# Design review: a minibinder against Enterococcus flavodoxin

The target is flavodoxin from Enterococcus.

Target sequence: MTQKQLVAFFSASGTTRRTATQLAGILGADILEIEPKQQYTSADLDWNNPNSRSSLEMTGSSNKLELAENALDLANYEVIFVGYPIWWGKAPKIVEAFFRQYDWKGKTIIPFCTSGGSGFGSSDQALKEATNEQANWVQGRELTNSNPKAIEHWVSQMIKS

Starting binder sequence: SERLAEMSDEEMEEYVAERMREAADRYPAARLYLEAVPSLTEEQRRRFRAFLRRKAGEYDALESERDKERFLVSMGPEFFFDP

In silico complex, binder last:
Amino acid sequence: MTQKQLVAFFSASGTTRRTATQLAGILGADILEIEPKQQYTSADLDWNNPNSRSSLEMTGSSNKLELAENALDLANYEVIFVGYPIWWGKAPKIVEAFFRQYDWKGKTIIPFCTSGGSGFGSSDQALKEATNEQANWVQGRELTNSNPKAIEHWVSQMIKS
Amino acid sequence: SERLAEMSDEEMEEYVAERMREAADRYPAARLYLEAVPSLTEEQRRRFRAFLRRKAGEYDALESERDKERFLVSMGPEFFFDP
């Protein structure tokens, strides 16, 4: 039988990975890490360096964002949770690139994030635009340091019984 | 002359924003800060104001303008950037 739920996530430092793993465990969902072809190094994440990879990506410089190959077959899933860290009020550009790789028509997308303090905000806006607004986007939320009971409660609200 | 901790929320936001504008050519974090703040939702803005209030005492205790600038520029990523 086809598994209906996927947790896809991007994580550079591991914070989002831990949250995504916890969520997938609660859901009994498949899990996929969104990986750039070239992994982010500590130097790439240095926001104090104007030439760091993350600084260049988020200041609007046009970069070719390449994803590592994966075996994802989106036809297997109706509901996709998509997780990312907040970078300057937005999703990292690699997550936009991920969305551009597939046809999301008919899919339900539930975004979630981890943040330093800013929260979810409108971080999903550019992701919605990357799908040409074709998917069924559910209101996402921040899951930073959420306990398992809080995640279970949120999931119950997102998935009809 | 005025201490950051004694400003109203609006005054504090404008003070910090002006300092970031002054620093934006030298610090990408300052430019990114200026781009991020206008997009905050009302809920995010409440979090942001609370964050600034928590930082104000440390800022006001710094003696040099150089240390103050570095402190302010470092606050942006703490709030806006989750590696």

All structures and binding effects described here are predicted by computation, and none has been measured in the laboratory.

## Binder helix 2 and the target surface from N48 to W88

Step 1 makes P28I in the binder, which ranks higher than the starting design and becomes the current lead. In helix 2, the original proline touches only target P50. Isoleucine keeps that contact and also reaches target N48 and T59. Its branched, nonpolar side chain probably covers this patch more fully than the compact proline ring can.

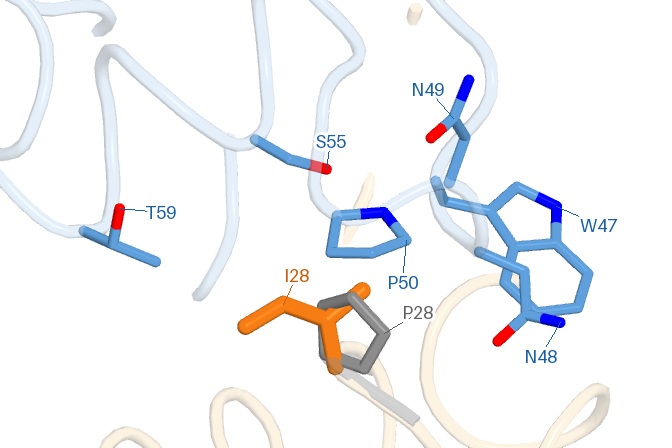
P28I, with the old side chain in gray, the new one in orange, and target residues including N48, P50 and T59 in blue. Here and below, any dashes link polar atoms that lie close in one sampled model; a bond that most other predictions lack is treated as absent in the text.

Step 2 tries A36F, and the mutation is expected to hurt. The binder's alanine only grazes target W88, whereas phenylalanine rests against it, and binder F80 gains a contact with target S118. These added contacts do not explain the loss, although a large ring may be awkward to accommodate here. The current lead keeps A36.

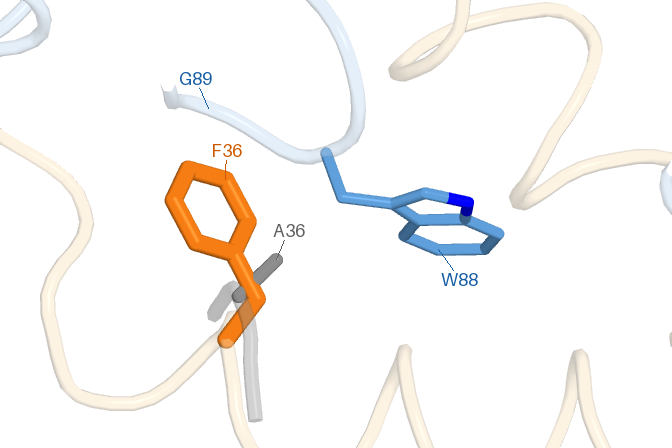
A36F beside target W88 and G89.

In step 3, I28P+V37K ranks lower than the current lead and is dropped. The restored proline touches target N48 and P50 but misses T59, while neither valine nor lysine at binder position 37 has a lasting contact with the target. Elsewhere, binder S74 loses its packing against target W47, as does binder P83 against target S13. Undoing step 1 is a plausible cause, but V37K is not tested alone and may contribute.

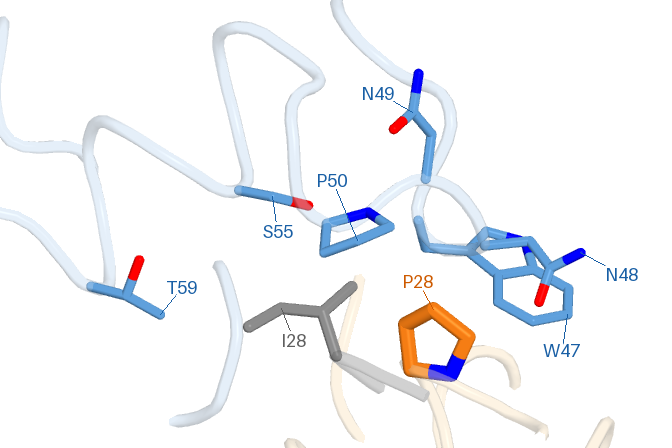
I28P near target N48, P50 and T59.

## The binder's C-terminal loop and helix 4

Step 4 introduces D82S+P83V, a pair predicted to be harmful. Binder D82 lies against target P85, T114 and S115 and forms a hydrogen bond to T114. Serine retains the S115 contact and the main-chain hydrogen bonds to target I86 and W87, but gives up P85 and T114.

Valine at binder position 83 adds a backbone hydrogen bond with target S13, and binder F80 adds one with target G89, while binder I28 loses target N48. The new bonds evidently do not offset the cost, which cannot be assigned to either mutation from this pair alone. Neither is carried forward.

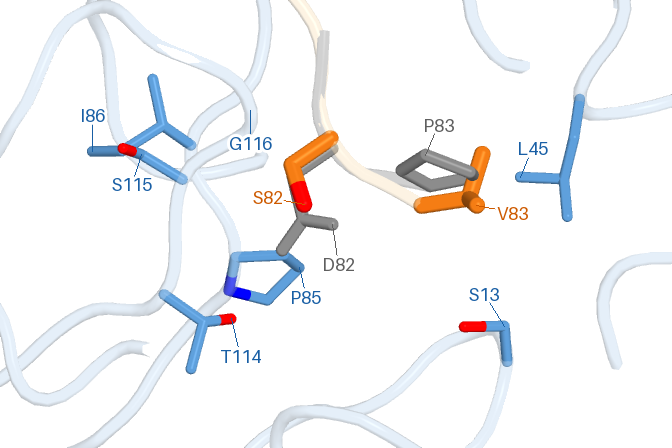
D82S+P83V with target S13, P85, I86, T114 and S115.

Step 5, S74E, is expected to enhance affinity and joins the current lead. Both serine and glutamate at this helix 4 position touch target W47. Binder F81 also picks up a contact with W47, although the starting design has that contact too. So little changes that the contacts offer no clear reason for the gain, and the new carboxylate shows no salt bridge to the target.

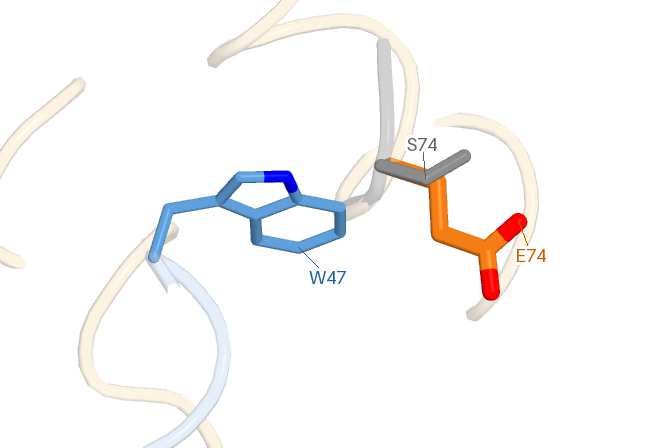
S74E next to target W47.

With P83Q in step 6, the design ranks lower, so proline stays. Glutamine at the binder's last position adds a backbone hydrogen bond with target S13 but loses proline's packing against that residue, and binder F81 loses target W47. Proline restricts the backbone, so it may hold the end of the chain in a useful shape. That reading also fits step 4, where replacing it accompanies both an extra hydrogen bond and a lower rank.

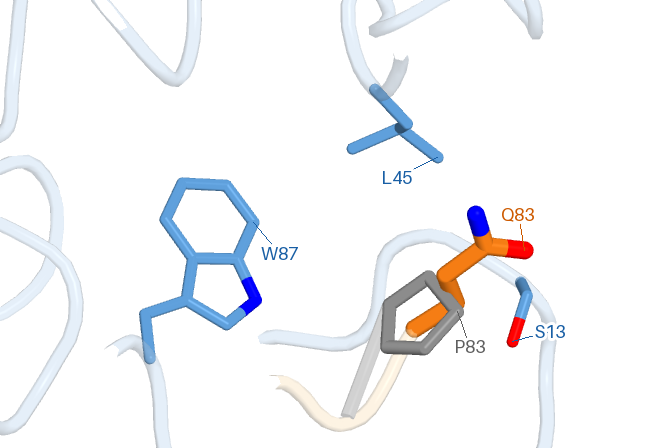
P83Q with target S13, L45 and W87.

Step 7 combines G76L+P77G, which is predicted to be helpful, and both mutations enter the current lead. Leucine at binder position 76 only brushes target W88, as the glycine did. At position 77, glycine reduces proline's close contact with target W47 and W88 to a light touch.

The gains appear at other binder residues: L32 meets target M58, as it does in the starting design, V73 meets target W47, and F80 meets target S118. Binder F79 loses its backbone hydrogen bond with target G117. Removing a proline and shifting a glycine may let helix 4 settle differently against the target, but neither mutation can be credited separately.

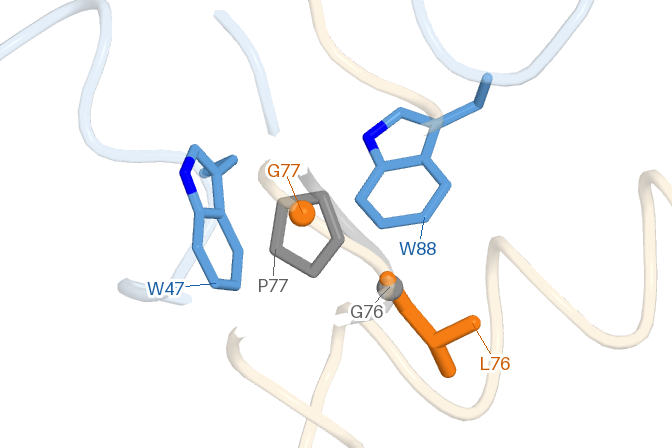
G76L+P77G beside target W47 and W88.

Step 8 tests D82G, which is predicted to be harmless but brings no gain, so the current lead retains D82. Glycine gives up the packing against target P85, T114 and S115 and the hydrogen bond to T114, yet keeps the main-chain bonds to target I86 and W87.

Nearby, binder P83 leaves target S13 to touch T15 and form a backbone hydrogen bond to T114. Binder R47 gains a contact with target G119, and binder F79 loses its backbone bond with target S118. The aspartate side chain therefore looks dispensable in this background, perhaps because the main chain does the anchoring and the terminus can find new partners.

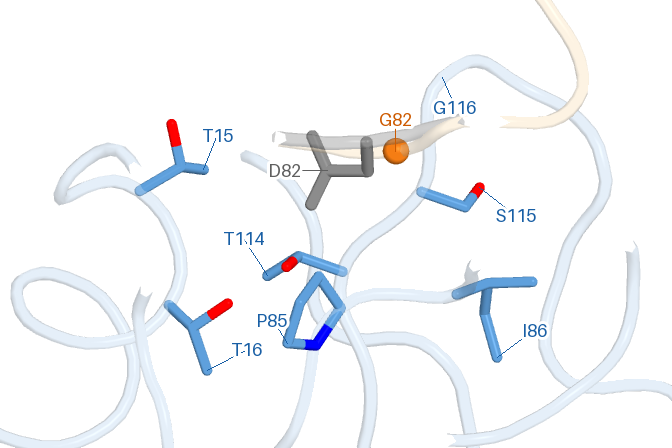
D82G among target T15, P85, I86, T114 and S115.

## Binder helix 4 against target W47 and W88

Step 9 makes the reversion E74S and ranks about level with the current lead, which keeps E74. Serine has only a glancing contact with target W47, where glutamate rests against it. The advantage seen in step 5 thus seems to depend on context, and may have faded once binder positions 76 and 77 changed.

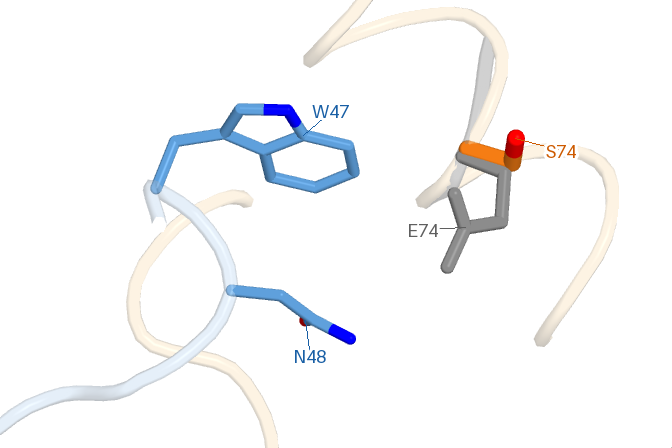
E74S near target W47 and N48.

E74W, in step 10, is expected neither to help nor to hurt and is not adopted. Tryptophan lies against target W47 as glutamate does, while binder F81 loses its contact with target L45. With small polar, acidic and large aromatic side chains all ranking alike, binder position 74 appears permissive in this background.

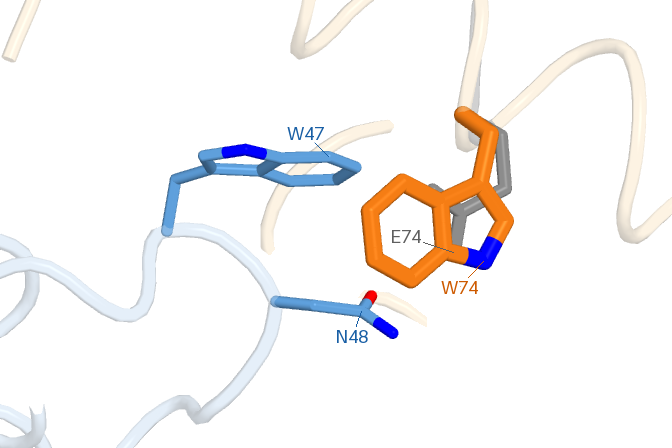
E74W near target W47 and N48.

Step 11 pairs E74Q+L76Y and is expected to reduce affinity sharply, leaving the current lead unchanged. Glutamine preserves the contact with target W47, and tyrosine makes fuller contact with target W88 than leucine does. However, binder L32 loses target M58, binder V73 loses target W47, and binder Q44 loses its hydrogen bond to the backbone of target S118.

These losses span helices 2, 3 and 4, suggesting that the binder sits differently on the target. Given the tolerance at position 74, the bulky tyrosine is the likelier cause, though neither mutation is tested by itself.

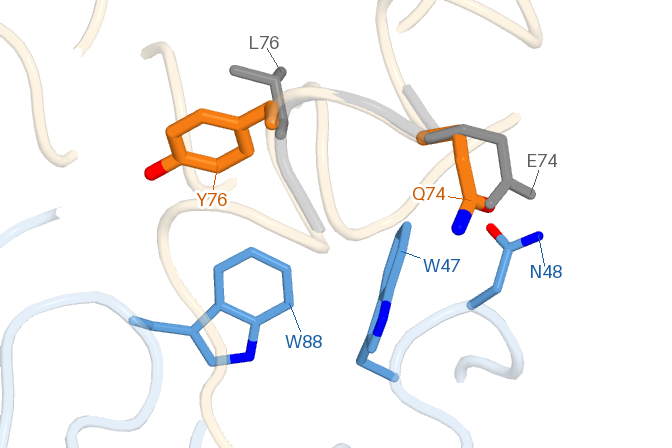
E74Q+L76Y with target W47, N48 and W88.

For L76I in step 12, the prediction is essentially unchanged, and leucine remains. Isoleucine sits more closely against target W88, while binder V73 loses its contact with target W47. Closer contact with W88 is therefore not harmful in itself, and position 76 seems to accept either aliphatic side chain of this size.

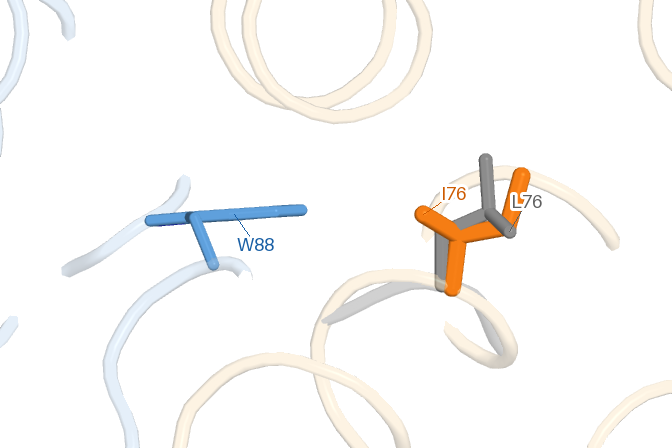
L76I beside target W88.

## Binder helix 2 around target P50, T59 and W88

Step 13 applies I28P+L76I, which ranks lower and is set aside. Proline touches target N48, N49 and P50 but again misses T59. As in step 12, binder I76 meets target W88 and binder V73 loses target W47; this time binder F79 also loses its backbone bond with target S118. Because L76I alone is neutral, the decline points to I28P, in agreement with steps 1 and 3.

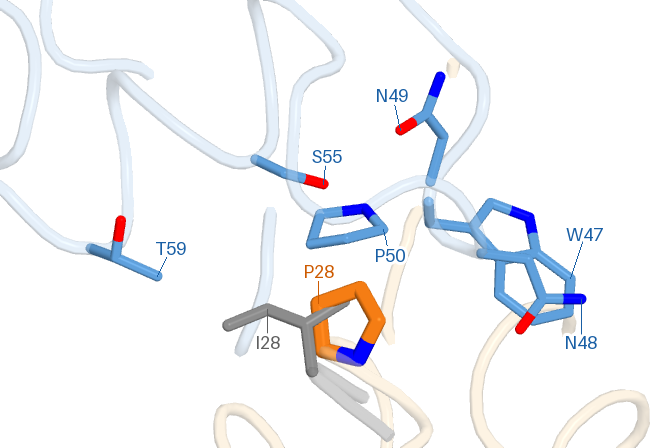
I28P with target N48, N49, P50 and T59.

Step 14, R31M, is predicted to be harmless, with no benefit that would displace arginine from the current lead. Both side chains lie against target T59. The contact probably relies on the nonpolar stretch of arginine, which methionine can imitate, more than on its positive charge.

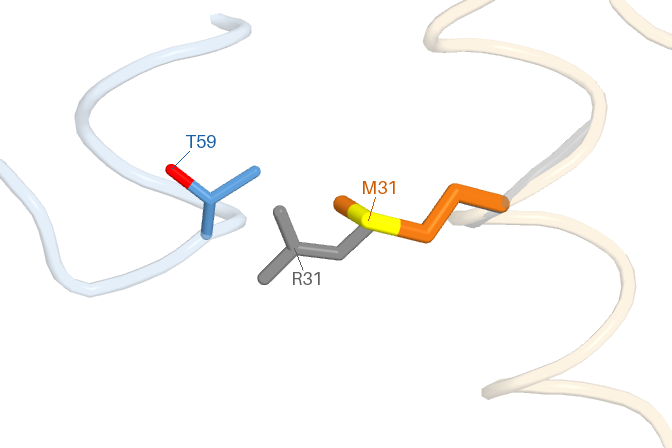
R31M next to target T59.

In step 15, I28M is expected to hurt, and isoleucine is retained. Methionine keeps target P50 and T59 but trades N48 for S55, so reaching T59 with a hydrophobic side chain is not enough. Of the residues tried at binder position 28, only isoleucine touches N48, P50 and T59 together. Its branched, less flexible shape may be the better match for that surface.

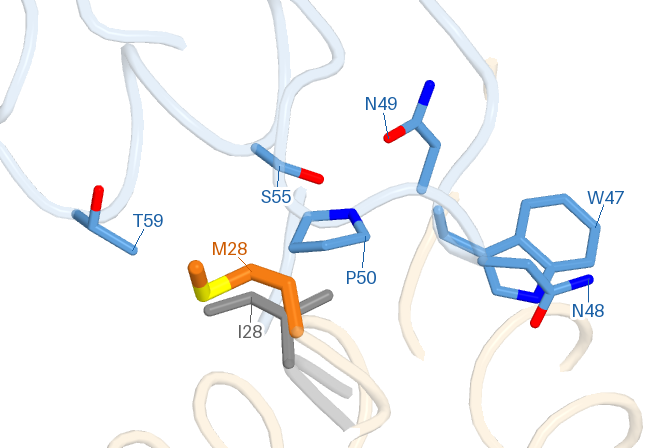
I28M among target N48, P50, S55 and T59.

Step 16 makes Y33A, which ranks about the same as the current lead and is not kept. The binder's tyrosine only skims target W88, while the smaller alanine settles against it. Binder L32 loses target M58, and binder F80 loses target S118. These changes may offset each other, and the tyrosine ring appears to add little to predicted binding.

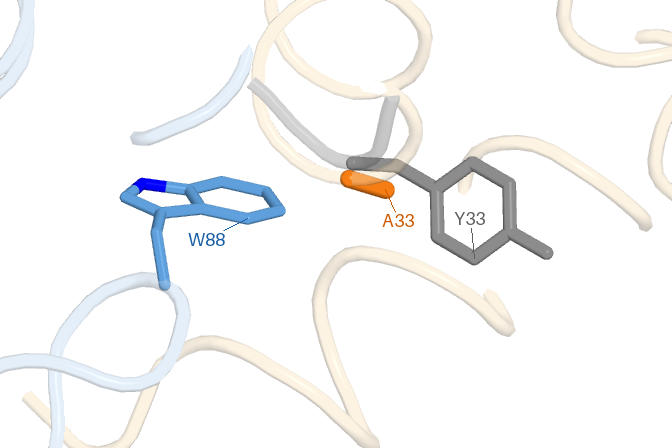
Y33A beside target W88.

## The whole interface

The best design carries P28I+S74E+G76L+P77G. It ranks far higher than the starting design, and its interface is predicted with confidence.

Final binder sequence: SERLAEMSDEEMEEYVAERMREAADRYIAARLYLEAVPSLTEEQRRRFRAFLRRKAGEYDALESERDKERFLVEMLGEFFFDP

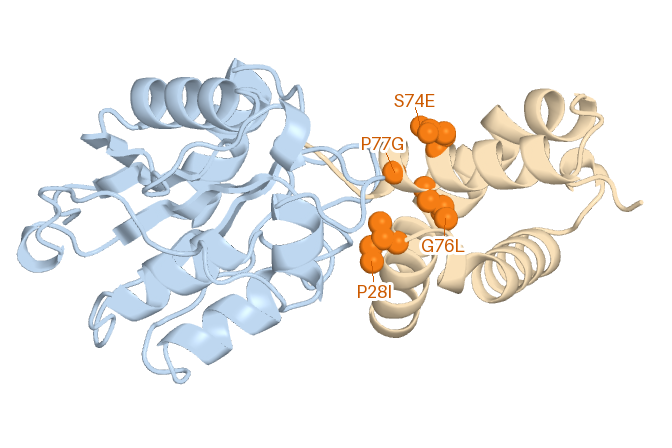
The whole final complex, with the target in pale blue, the binder in pale orange, and side chains that differ from the start as orange spheres.

The predictions favor a binder that surrounds target W47 and W88 with nonpolar surface. Binder A29, L32, V73, F80 and F81 supply it, with F81 also reaching target L45, S54 and W87. Alongside, the main chain of binder F79, F80, D82 and P83 forms hydrogen bonds with target S118, W88, I86 and S13, respectively. In helix 3, binder Q44 and R47 bond to the target backbone at S118 and G117, and R47 forms a salt bridge with target E142. Apart from D82 and P83, these positions are never mutated, so their importance is inferred from contacts alone.

Among the binder positions tested, the predictions favor isoleucine at 28, spanning target N48, P50 and T59, and proline at 83. In helix 4 they favor leucine or isoleucine at 76 together with glycine at 77. Positions 31, 33, 74 and 82 tolerate the single substitutions tried in the final background.

The changes to avoid, on these predictions, are proline or methionine at 28, phenylalanine at 36, glutamine at 83, D82S+P83V and especially E74Q+L76Y. Both designs that put a new aromatic ring against target W88 rank lower, so the modelled interface appears to prefer small or aliphatic side chains at binder positions 36 and 76.